# Designing a minibinder for a Lamiales J domain-containing protein

The target is a J domain-containing protein from Lamiales.

Target sequence: MECNKDEAVRAKEIAEKKMENNDFEGARKIALKAQNLYPELENITQLLSICEVHCSASNRLLGSEKDWYGILQVEKLADELMVKKQYRRLALILHPDKNRFPGAEAAFKLICEANAVLSDPAKKSLYDSKIKVSVRSAPVNPPHHQINKNSQPNKIHFYEINLLYYLVPTHLYISHKNQ

Starting binder: MSLEDLSPEELSDLRDIAREILKRTGTRFAKRHGLPEEEFRRIDREAKTPTEMNDALADQMTDEQFMEYLRELPSQ

Computed backbone of the complex, before any changes:
């Protein structure tokens, strides 16, 4: 455990160096390893959020279109309310006054651009047409019973962990408790 | 030690602190910008988690107001 933390810190530092050199895919790989070694590593989710935005931005749909849905980390054809919600969650994490990692300002601009396109019904409709993703017509009846809610324990929990680290001096609480 | 090592009660305490920070900043922001305080009282009663609180507060704001609000939130 203690050895894993030291390795995670070193990996995070390597990831930061890669981000300085605009190697966000390489940074993402190393940062994921750091998170696996020590999941609560300080600022690891902020760093990963930057890397994910940049990696998504380099993914081109149907030739030249940016993957705005991927940049906001929402499913394709997410409605405008979900787009706005995810944009605002990412904005909290990526705000350049709060996230000082290399590439944070550019990532923040990318999510702002994605929001500008996907939150406007006319722009969203045009964009969806260009990438040839129509509103998905479910061939099945509306569900009568919910199949299990998303059983991935980390989706909501992960966002809330970011809020806790961002808002509360959790390091003081955690450090005090270890005494 | 990580947040996942905390007891459910300890984690609940941290969640309550985070929710209160969001509420106080949001209430102060609402008064300064003339946003409907009745909605913020409803949010205070209904939002049980920091996630619910932040989402509900954000719904009362334009994107520009939300960006300003984020600058006012304390950080670690």
């Amino acid at each position: 455990m203690e050895c894993n933390k030291d390795e995670a810190v070193r990996a995070k530092e390597i990831a930061e160096k890669k981000m300085e050199n605009n190697d966000f895919e390489g940074a993402r790989k190393i940062a994921l390893k750091a998170q696996n070694l020590y999941p609560e590593l300080e600022n690891i989710t902020q760093l990963l959020s930057i890397c994910e935005v940049h990696c998504s931005a380099s993914n081109r749909l149907l030739g030249s279109e940016k993957d705005w849905y991927g940049i906001l980390q929402v499913e394709k054809l997410a409605d405008e309310l979900m787009v706005k919600k995810q944009y605002r969650r990412l904005a909290l994490i990526l705000h350049p006054d709060k996230n000082r990692f290399p590439g944070a300002e550019a990532a923040f601009k990318l999510i702002c651009e994605a929001n500008a396109v996907l939150s406007d019904p006319a722009k969203k409709s045009l964009y969806d047409s260009k990438i040839k993703v129509s509103v998905r017509s479910a061939p099945v009846n509306p569900p009568h019973h919910q199949i299990n809610k998303n059983s991935q324990p980390n989706k909501i929990h992960f966002y809330e962990i970011n809020l806790l680290y961002y808002l509360v001096p959790t390091h003081l609480y955690i450090s005090h408790k270890n005494q | 030690m990580s947040l996942e090592d905390l007891s459910p009660e300890e984690l609940s305490d941290l969640r309550d602190i985070a929710r209160e920070i969001l509420k106080r900043t949001g209430t102060r922001f609402a008064k300064r910008h003339g946003l409907p305080e009745e909605e913020f009282r409803r949010i205070d009663r209904e939002a049980k988690t920091p996630t619910e609180m932040n989402d509900a507060l954000a719904d009362q704001m334009t994107d520009e107001q939300f960006m300003e609000y984020l600058r006012e939130l304390p950080s670690q």

All structures and binding effects described here are computed predictions, not experimental findings.

## Helix 4 and the binder's tail

Round 1. Carrying L70F/P74H, the binder is predicted to bind worse than the starting design, which remains the current lead. Binder Leu70, on helix 4, rests against target Ala91, Leu92 and His95, while Pro74 in the tail only grazes the target. The variant cannot be placed reliably, so its contacts are unknown. A rigid aromatic ring may fit poorly where leucine sits, though losing proline could also loosen the tail.

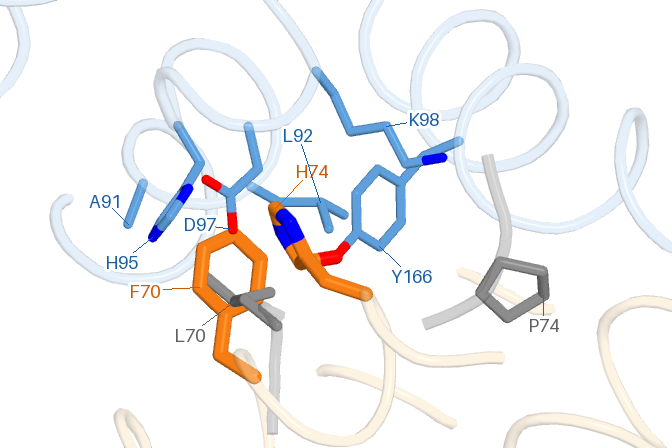
L70F/P74H, with old side chains in gray, new ones in orange and target residues, including Ala91, Leu92, His95 and Lys98, in blue. Only one of the repeated predictions is pictured each time, with dashes for its possible hydrogen bonds; some don't hold up in repeat predictions, and the text doesn't count them.

Round 2. For the D63L/M67Q variant, the computed verdict is a severely impaired binder. In the current lead, Asp63 forms a salt bridge with target Arg88 and a hydrogen bond with target Asn115. A turn further along, binder Met67 lies against target Tyr87, Ala91 and Phe108. No dependable pose emerges, but the chemistry suggests a double mismatch: leucine cannot pair with a charge, and glutamine brings a polar amide to a hydrophobic patch.

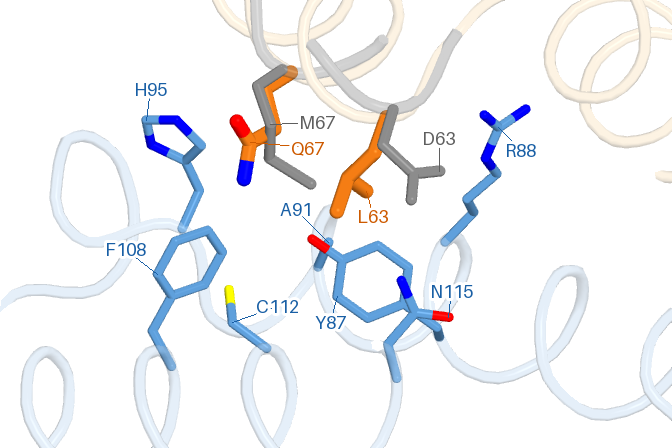
D63L/M67Q laid onto the earlier design's pose, with target Tyr87, Arg88, Phe108 and Asn115.

Round 3. The predicted verdict on A18V/L73I is worsened binding. Binder Ala18, on helix 1, lightly brushes target Leu164, Leu167 and Val168. Binder Leu73 leans on target Leu167 and hydrogen-bonds through its backbone to target Lys98. Both swaps stay hydrophobic but add a branch next to the backbone, so shape may be the problem. The variant's placement is too uncertain to confirm this.

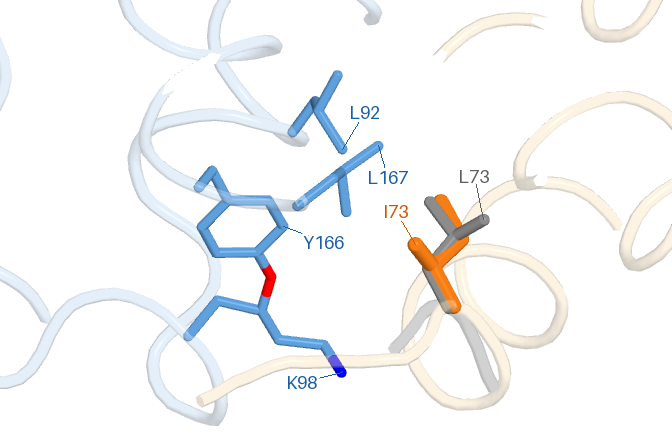
L73I beside target Leu92, Lys98, Tyr166 and Leu167.

## Helix 3 and the contacts around it

Round 4. Next comes T51L/S75K, and the predicted call is little change in binding. Binder Thr51 touches target Tyr159 and hydrogen-bonds to target Glu160; leucine gives up that bond, keeps the tyrosine and reaches target Ile156. Binder position 75 trades contact with target Lys98 for a salt bridge to neighboring Asp97. Elsewhere, the binder gains contacts with target Tyr166, while its Asn54 loses a hydrogen bond to target Tyr159. Gains and losses may cancel, and the current lead stays.

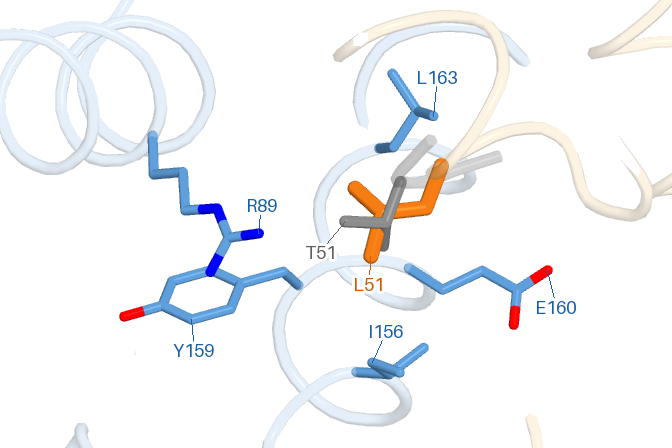
T51L among target Arg89, Ile156, Tyr159 and Glu160.

Round 5. Against this target, R15E/D55N is modelled to be about as good a binder as the current lead. Binder Arg15 forms a salt bridge with target Glu160, whereas glutamate there only skims target Phe158. Binder Asp55 touches target Lys85 and pairs with target Arg89; neutral asparagine simply rests against that arginine. These losses do not explain the even result, but the binder also adopts a different pose, which may compensate. Neither swap is kept.

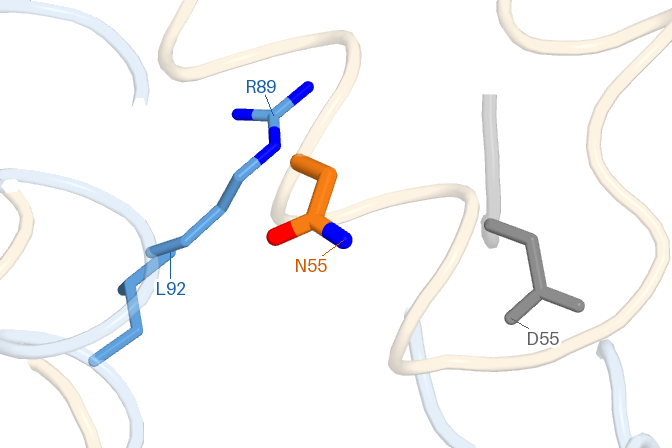
D55N, with the old binder laid onto the new pose, near target Arg89 and Leu92.

Round 6. Per the model, T51N/L70E probably impairs recognition of the target. With no trustworthy pose, we can reason only from the old contacts. Glutamate at binder position 70 would put a charge against target Ala91 and Leu92, where shedding its water is costly. Asparagine may also fail to reproduce binder Thr51's fit against target Tyr159 and Glu160.

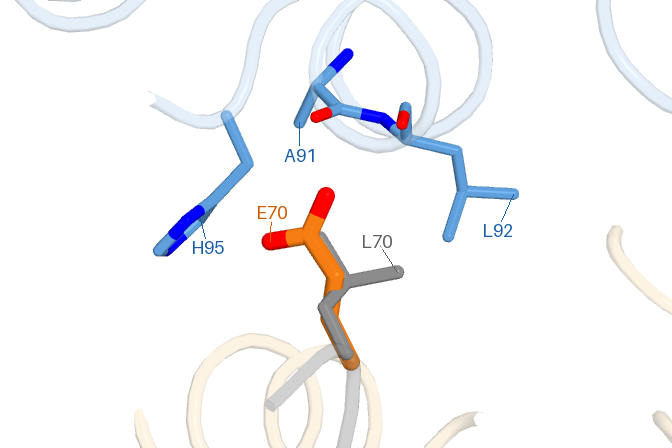
L70E facing target Ala91, Leu92 and His95.

## The binder's N-terminal end

Round 7. Carrying E10D/A18V, the binder is expected to bind worse than the current lead. Binder Glu10 forms a salt bridge with target Lys177, and aspartate keeps the charge but shortens the reach. Valine at binder position 18 may crowd the target surface around Leu167. The model settles on no clear pose, and although A18V has now appeared in two weaker variants, neither isolates it.

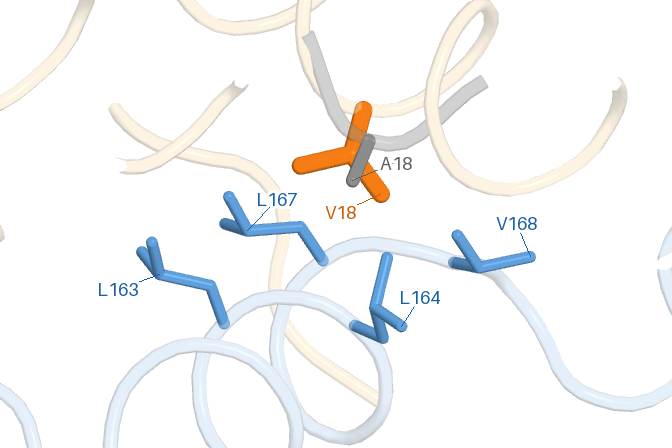
A18V near target Leu163, Leu164, Leu167 and Val168.

Round 8. For L6A/D55V, the computed verdict is weaker binding. Binder Leu6 lies against target Lys177, which alanine may be too short to reach. Valine at binder position 55 cannot form the salt bridge to target Arg89. That bridge also vanished in round 5 without a net penalty, so lost charge is an incomplete explanation, and there is no reliable structure to supply the rest.

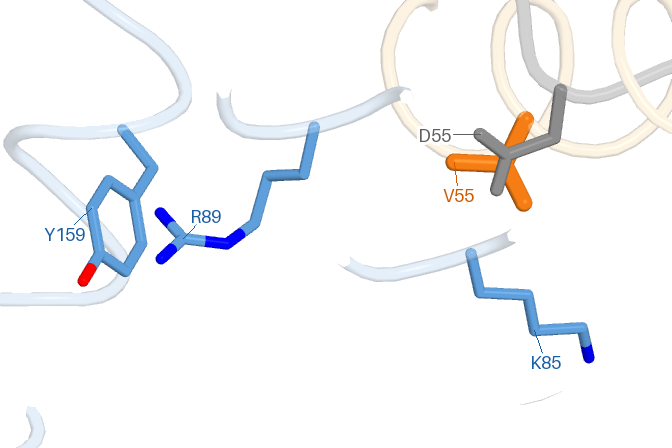
D55V beside target Lys85, Arg89 and Tyr159.

## Along helices 3 and 4

Round 9. The modelled verdict on N54R/M67V is worsened binding. In the current lead, Asn54 hydrogen-bonds to target Tyr159 and Met67 reaches target Tyr87 and Phe108. The new contacts are unresolved. Arginine would plausibly bring positive charge near target Arg88 and Arg89, while valine is shorter than methionine and less comfortable in a helix.

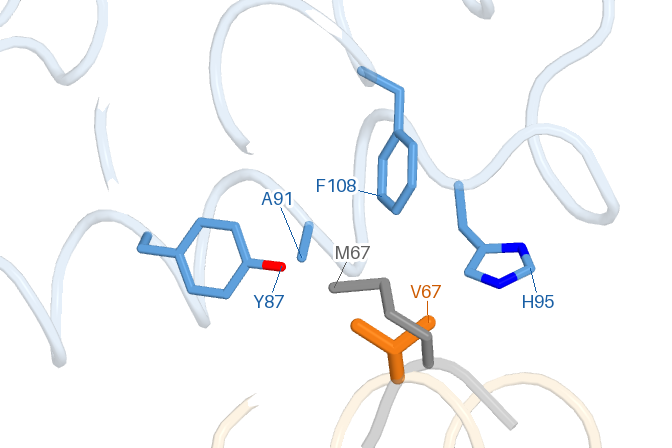
M67V with target Tyr87, Ala91, His95 and Phe108.

Round 10. Next is P50N/R71N, where the predicted call is greatly reduced binding. Binder Pro50, on helix 3, sits against target Glu160, and binder Arg71, on helix 4, forms a salt bridge with target Asp97. Asparagine offers neither proline's rigidity nor arginine's charge. Either loss could matter, and the variant yields no credible pose to separate them.

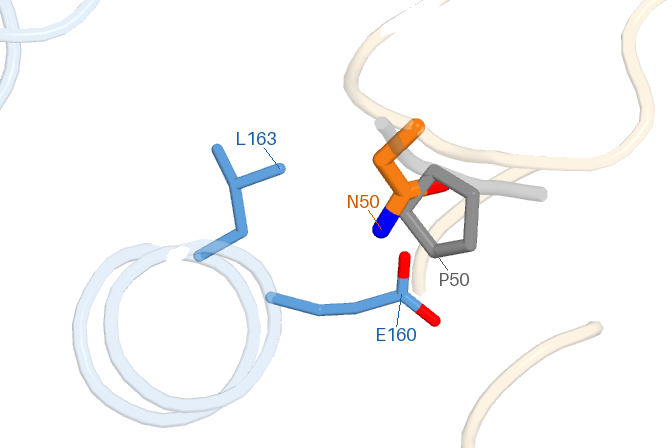
P50N laid onto the earlier design's pose, next to target Glu160 and Leu163.

Round 11. Against this target, P50D/D63E is predicted to be a far worse binder than the current lead. How it would sit is unclear. Aspartate at binder position 50 could repel target Glu160. Glutamate at binder position 63 preserves the charge, but its extra carbon may spoil the geometry with target Arg88 and Asn115.

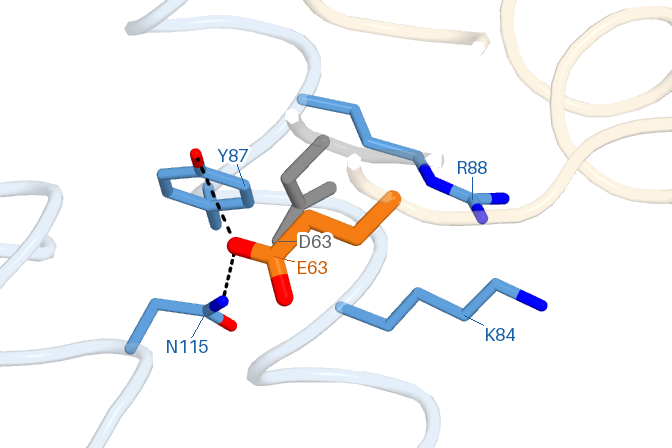
D63E among target Lys84, Tyr87, Arg88 and Asn115.

Round 12. Per the model, N54F/A58T probably enhances recognition of the target, and by a wide margin. Binder position 54 exchanges its hydrogen bond to target Tyr159 for packing against target Arg88, Arg89, Leu92 and Leu163. An aromatic ring suits such a site, because arginines, like leucines, offer nonpolar surface along their side chains. Binder Thr58 retains alanine's backbone hydrogen bond to target Arg88, though not its packing.

Further off, binder Asp5 pairs with target Lys5 and the backbone of binder Asp59 bonds to target Lys84. Binder Thr51 leaves target Tyr159 and now bonds to target Glu160 through that residue's backbone. Phenylalanine looks the likelier source of the gain, but the swaps are not tested apart. Both pass into the new current lead.

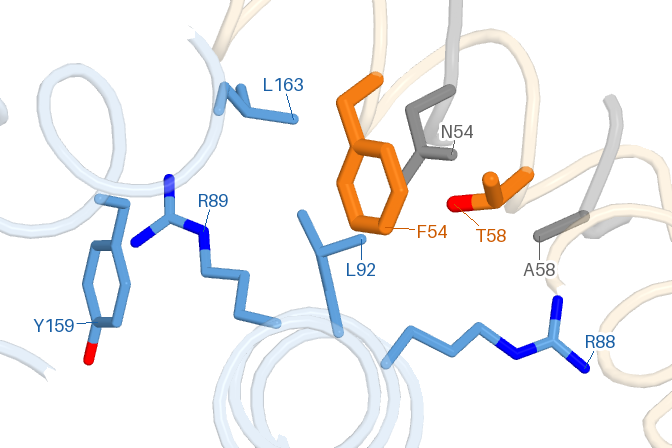
N54F/A58T with target Arg88, Arg89, Leu92, Tyr159 and Leu163.

## The surface around target Tyr159

Round 13. Carrying L14V/T51L, the binder is predicted to bind far better than the current lead. Binder Leu14 contacts target Tyr173; valine, though smaller, keeps that contact and adds target Leu164 and Val168. Binder Leu51 replaces threonine's hydrogen bond with packing against target Arg89, His157, Tyr159 and Glu160. Binder Leu3 also reaches target Ile156 and binder Asp5 bonds to target Tyr38, although binder Glu4 comes close to the like-charged target Glu40.

Recall that T51L brought no net gain in round 4. Phe54, one turn away on the binder, may now help seat the leucine, or the difference may lie in the accompanying swaps. This variant becomes the current lead.

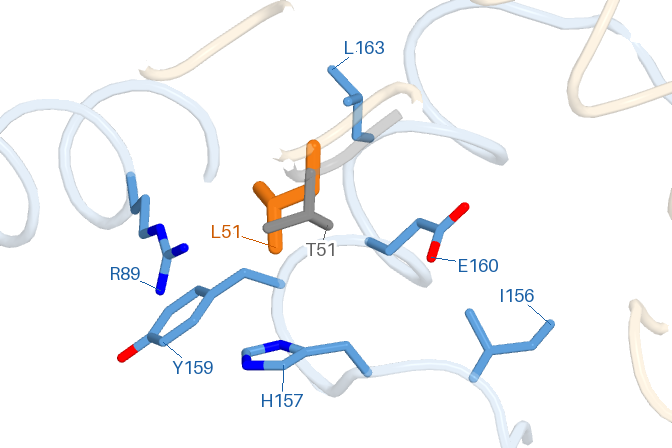
T51L with target Arg89, His157, Tyr159 and Glu160.

Round 14. For the L51Q/D55E variant, the computed verdict is an impaired binder. Of the target residues that binder Leu51 touches, glutamine holds only Tyr159. Binder Glu55 preserves the salt bridge to target Arg89 but loses contact with target Lys85, and binder Leu3 shifts from target Ile156 and Ile161 toward Tyr173. Thinner packing is a reasonable explanation, and the swaps are dropped.

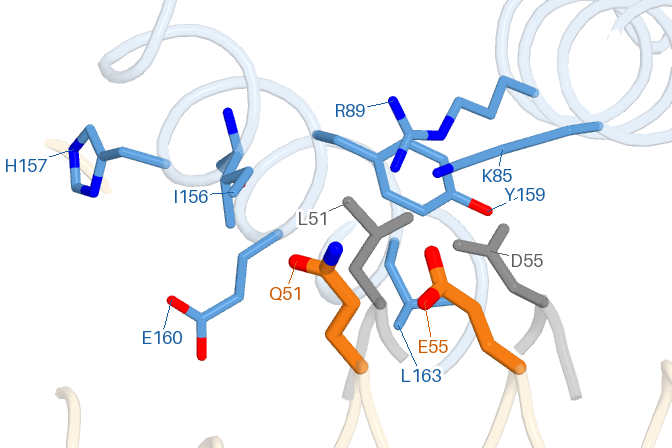
L51Q/D55E near target Lys85, Arg89, His157 and Tyr159.

Round 15. The predicted verdict on L51T/D63N is sharply worsened binding. Threonine at binder position 51 hydrogen-bonds to target Glu160 but gives up leucine's broad packing. Binder Asn63 keeps only a hydrogen bond to target Arg88, losing the salt bridge and the link to target Asn115. Binder Asp5 also lets go of target Lys5 and Tyr38. The new hydrogen bonds seem to be poor substitutes, and the current lead stands.

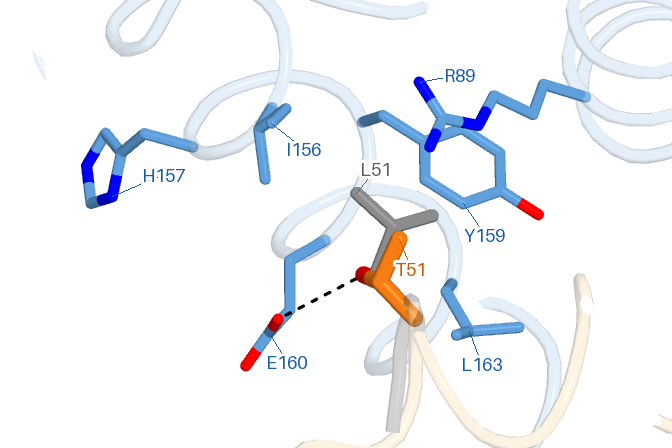
L51T beside target Arg89, His157, Tyr159 and Glu160.

## The whole interface

The best design comes from round 13. It carries L14V/T51L/N54F/A58T, has a confidently modelled interface and is predicted to bind far better than the start.

Final binder: MSLEDLSPEELSDVRDIAREILKRTGTRFAKRHGLPEEEFRRIDREAKTPLEMFDALTDQMTDEQFMEYLRELPSQ

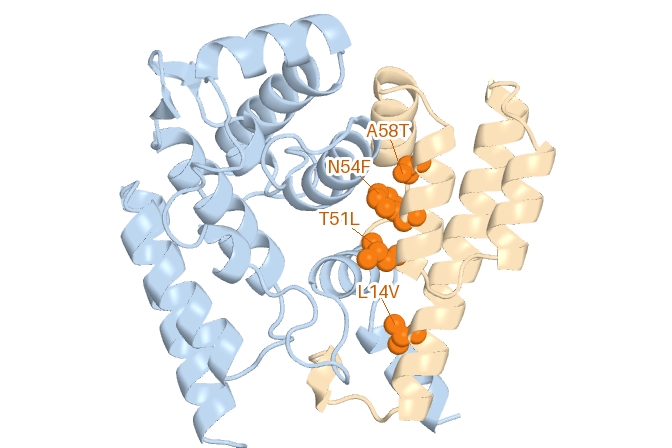
The final complex, with the target in pale blue, the binder in pale orange and the side chains changed from the start as orange spheres.

Because every round pairs two swaps, preferences at single positions are inferences. The predictions favor hydrophobic packing from binder helix 3: an aromatic ring at position 54 against target Arg88, Leu92 and Leu163, and leucine at position 51 against target Arg89 and Tyr159. These come with threonine at binder position 58 and a compact valine at 14, which faces target Leu164, Val168 and Tyr173.

They also favor keeping binder Asp63 for target Arg88 and Asn115, flexible nonpolar Met67 and Leu70 for the target surface spanning Tyr87, Leu92 and Phe108, and rigid Pro50 on helix 3. Binder Arg15 and Asp55 supply complementary charges, though a different pose manages without them.

The binder changes to avoid are those seen in variants predicted to bind worse: polar residues at 50 or 51, arginine at 54, altered length or charge at 63, a polar or short side chain at 67, a charge or aromatic ring at 70, and branching next to the backbone at 18 or 73.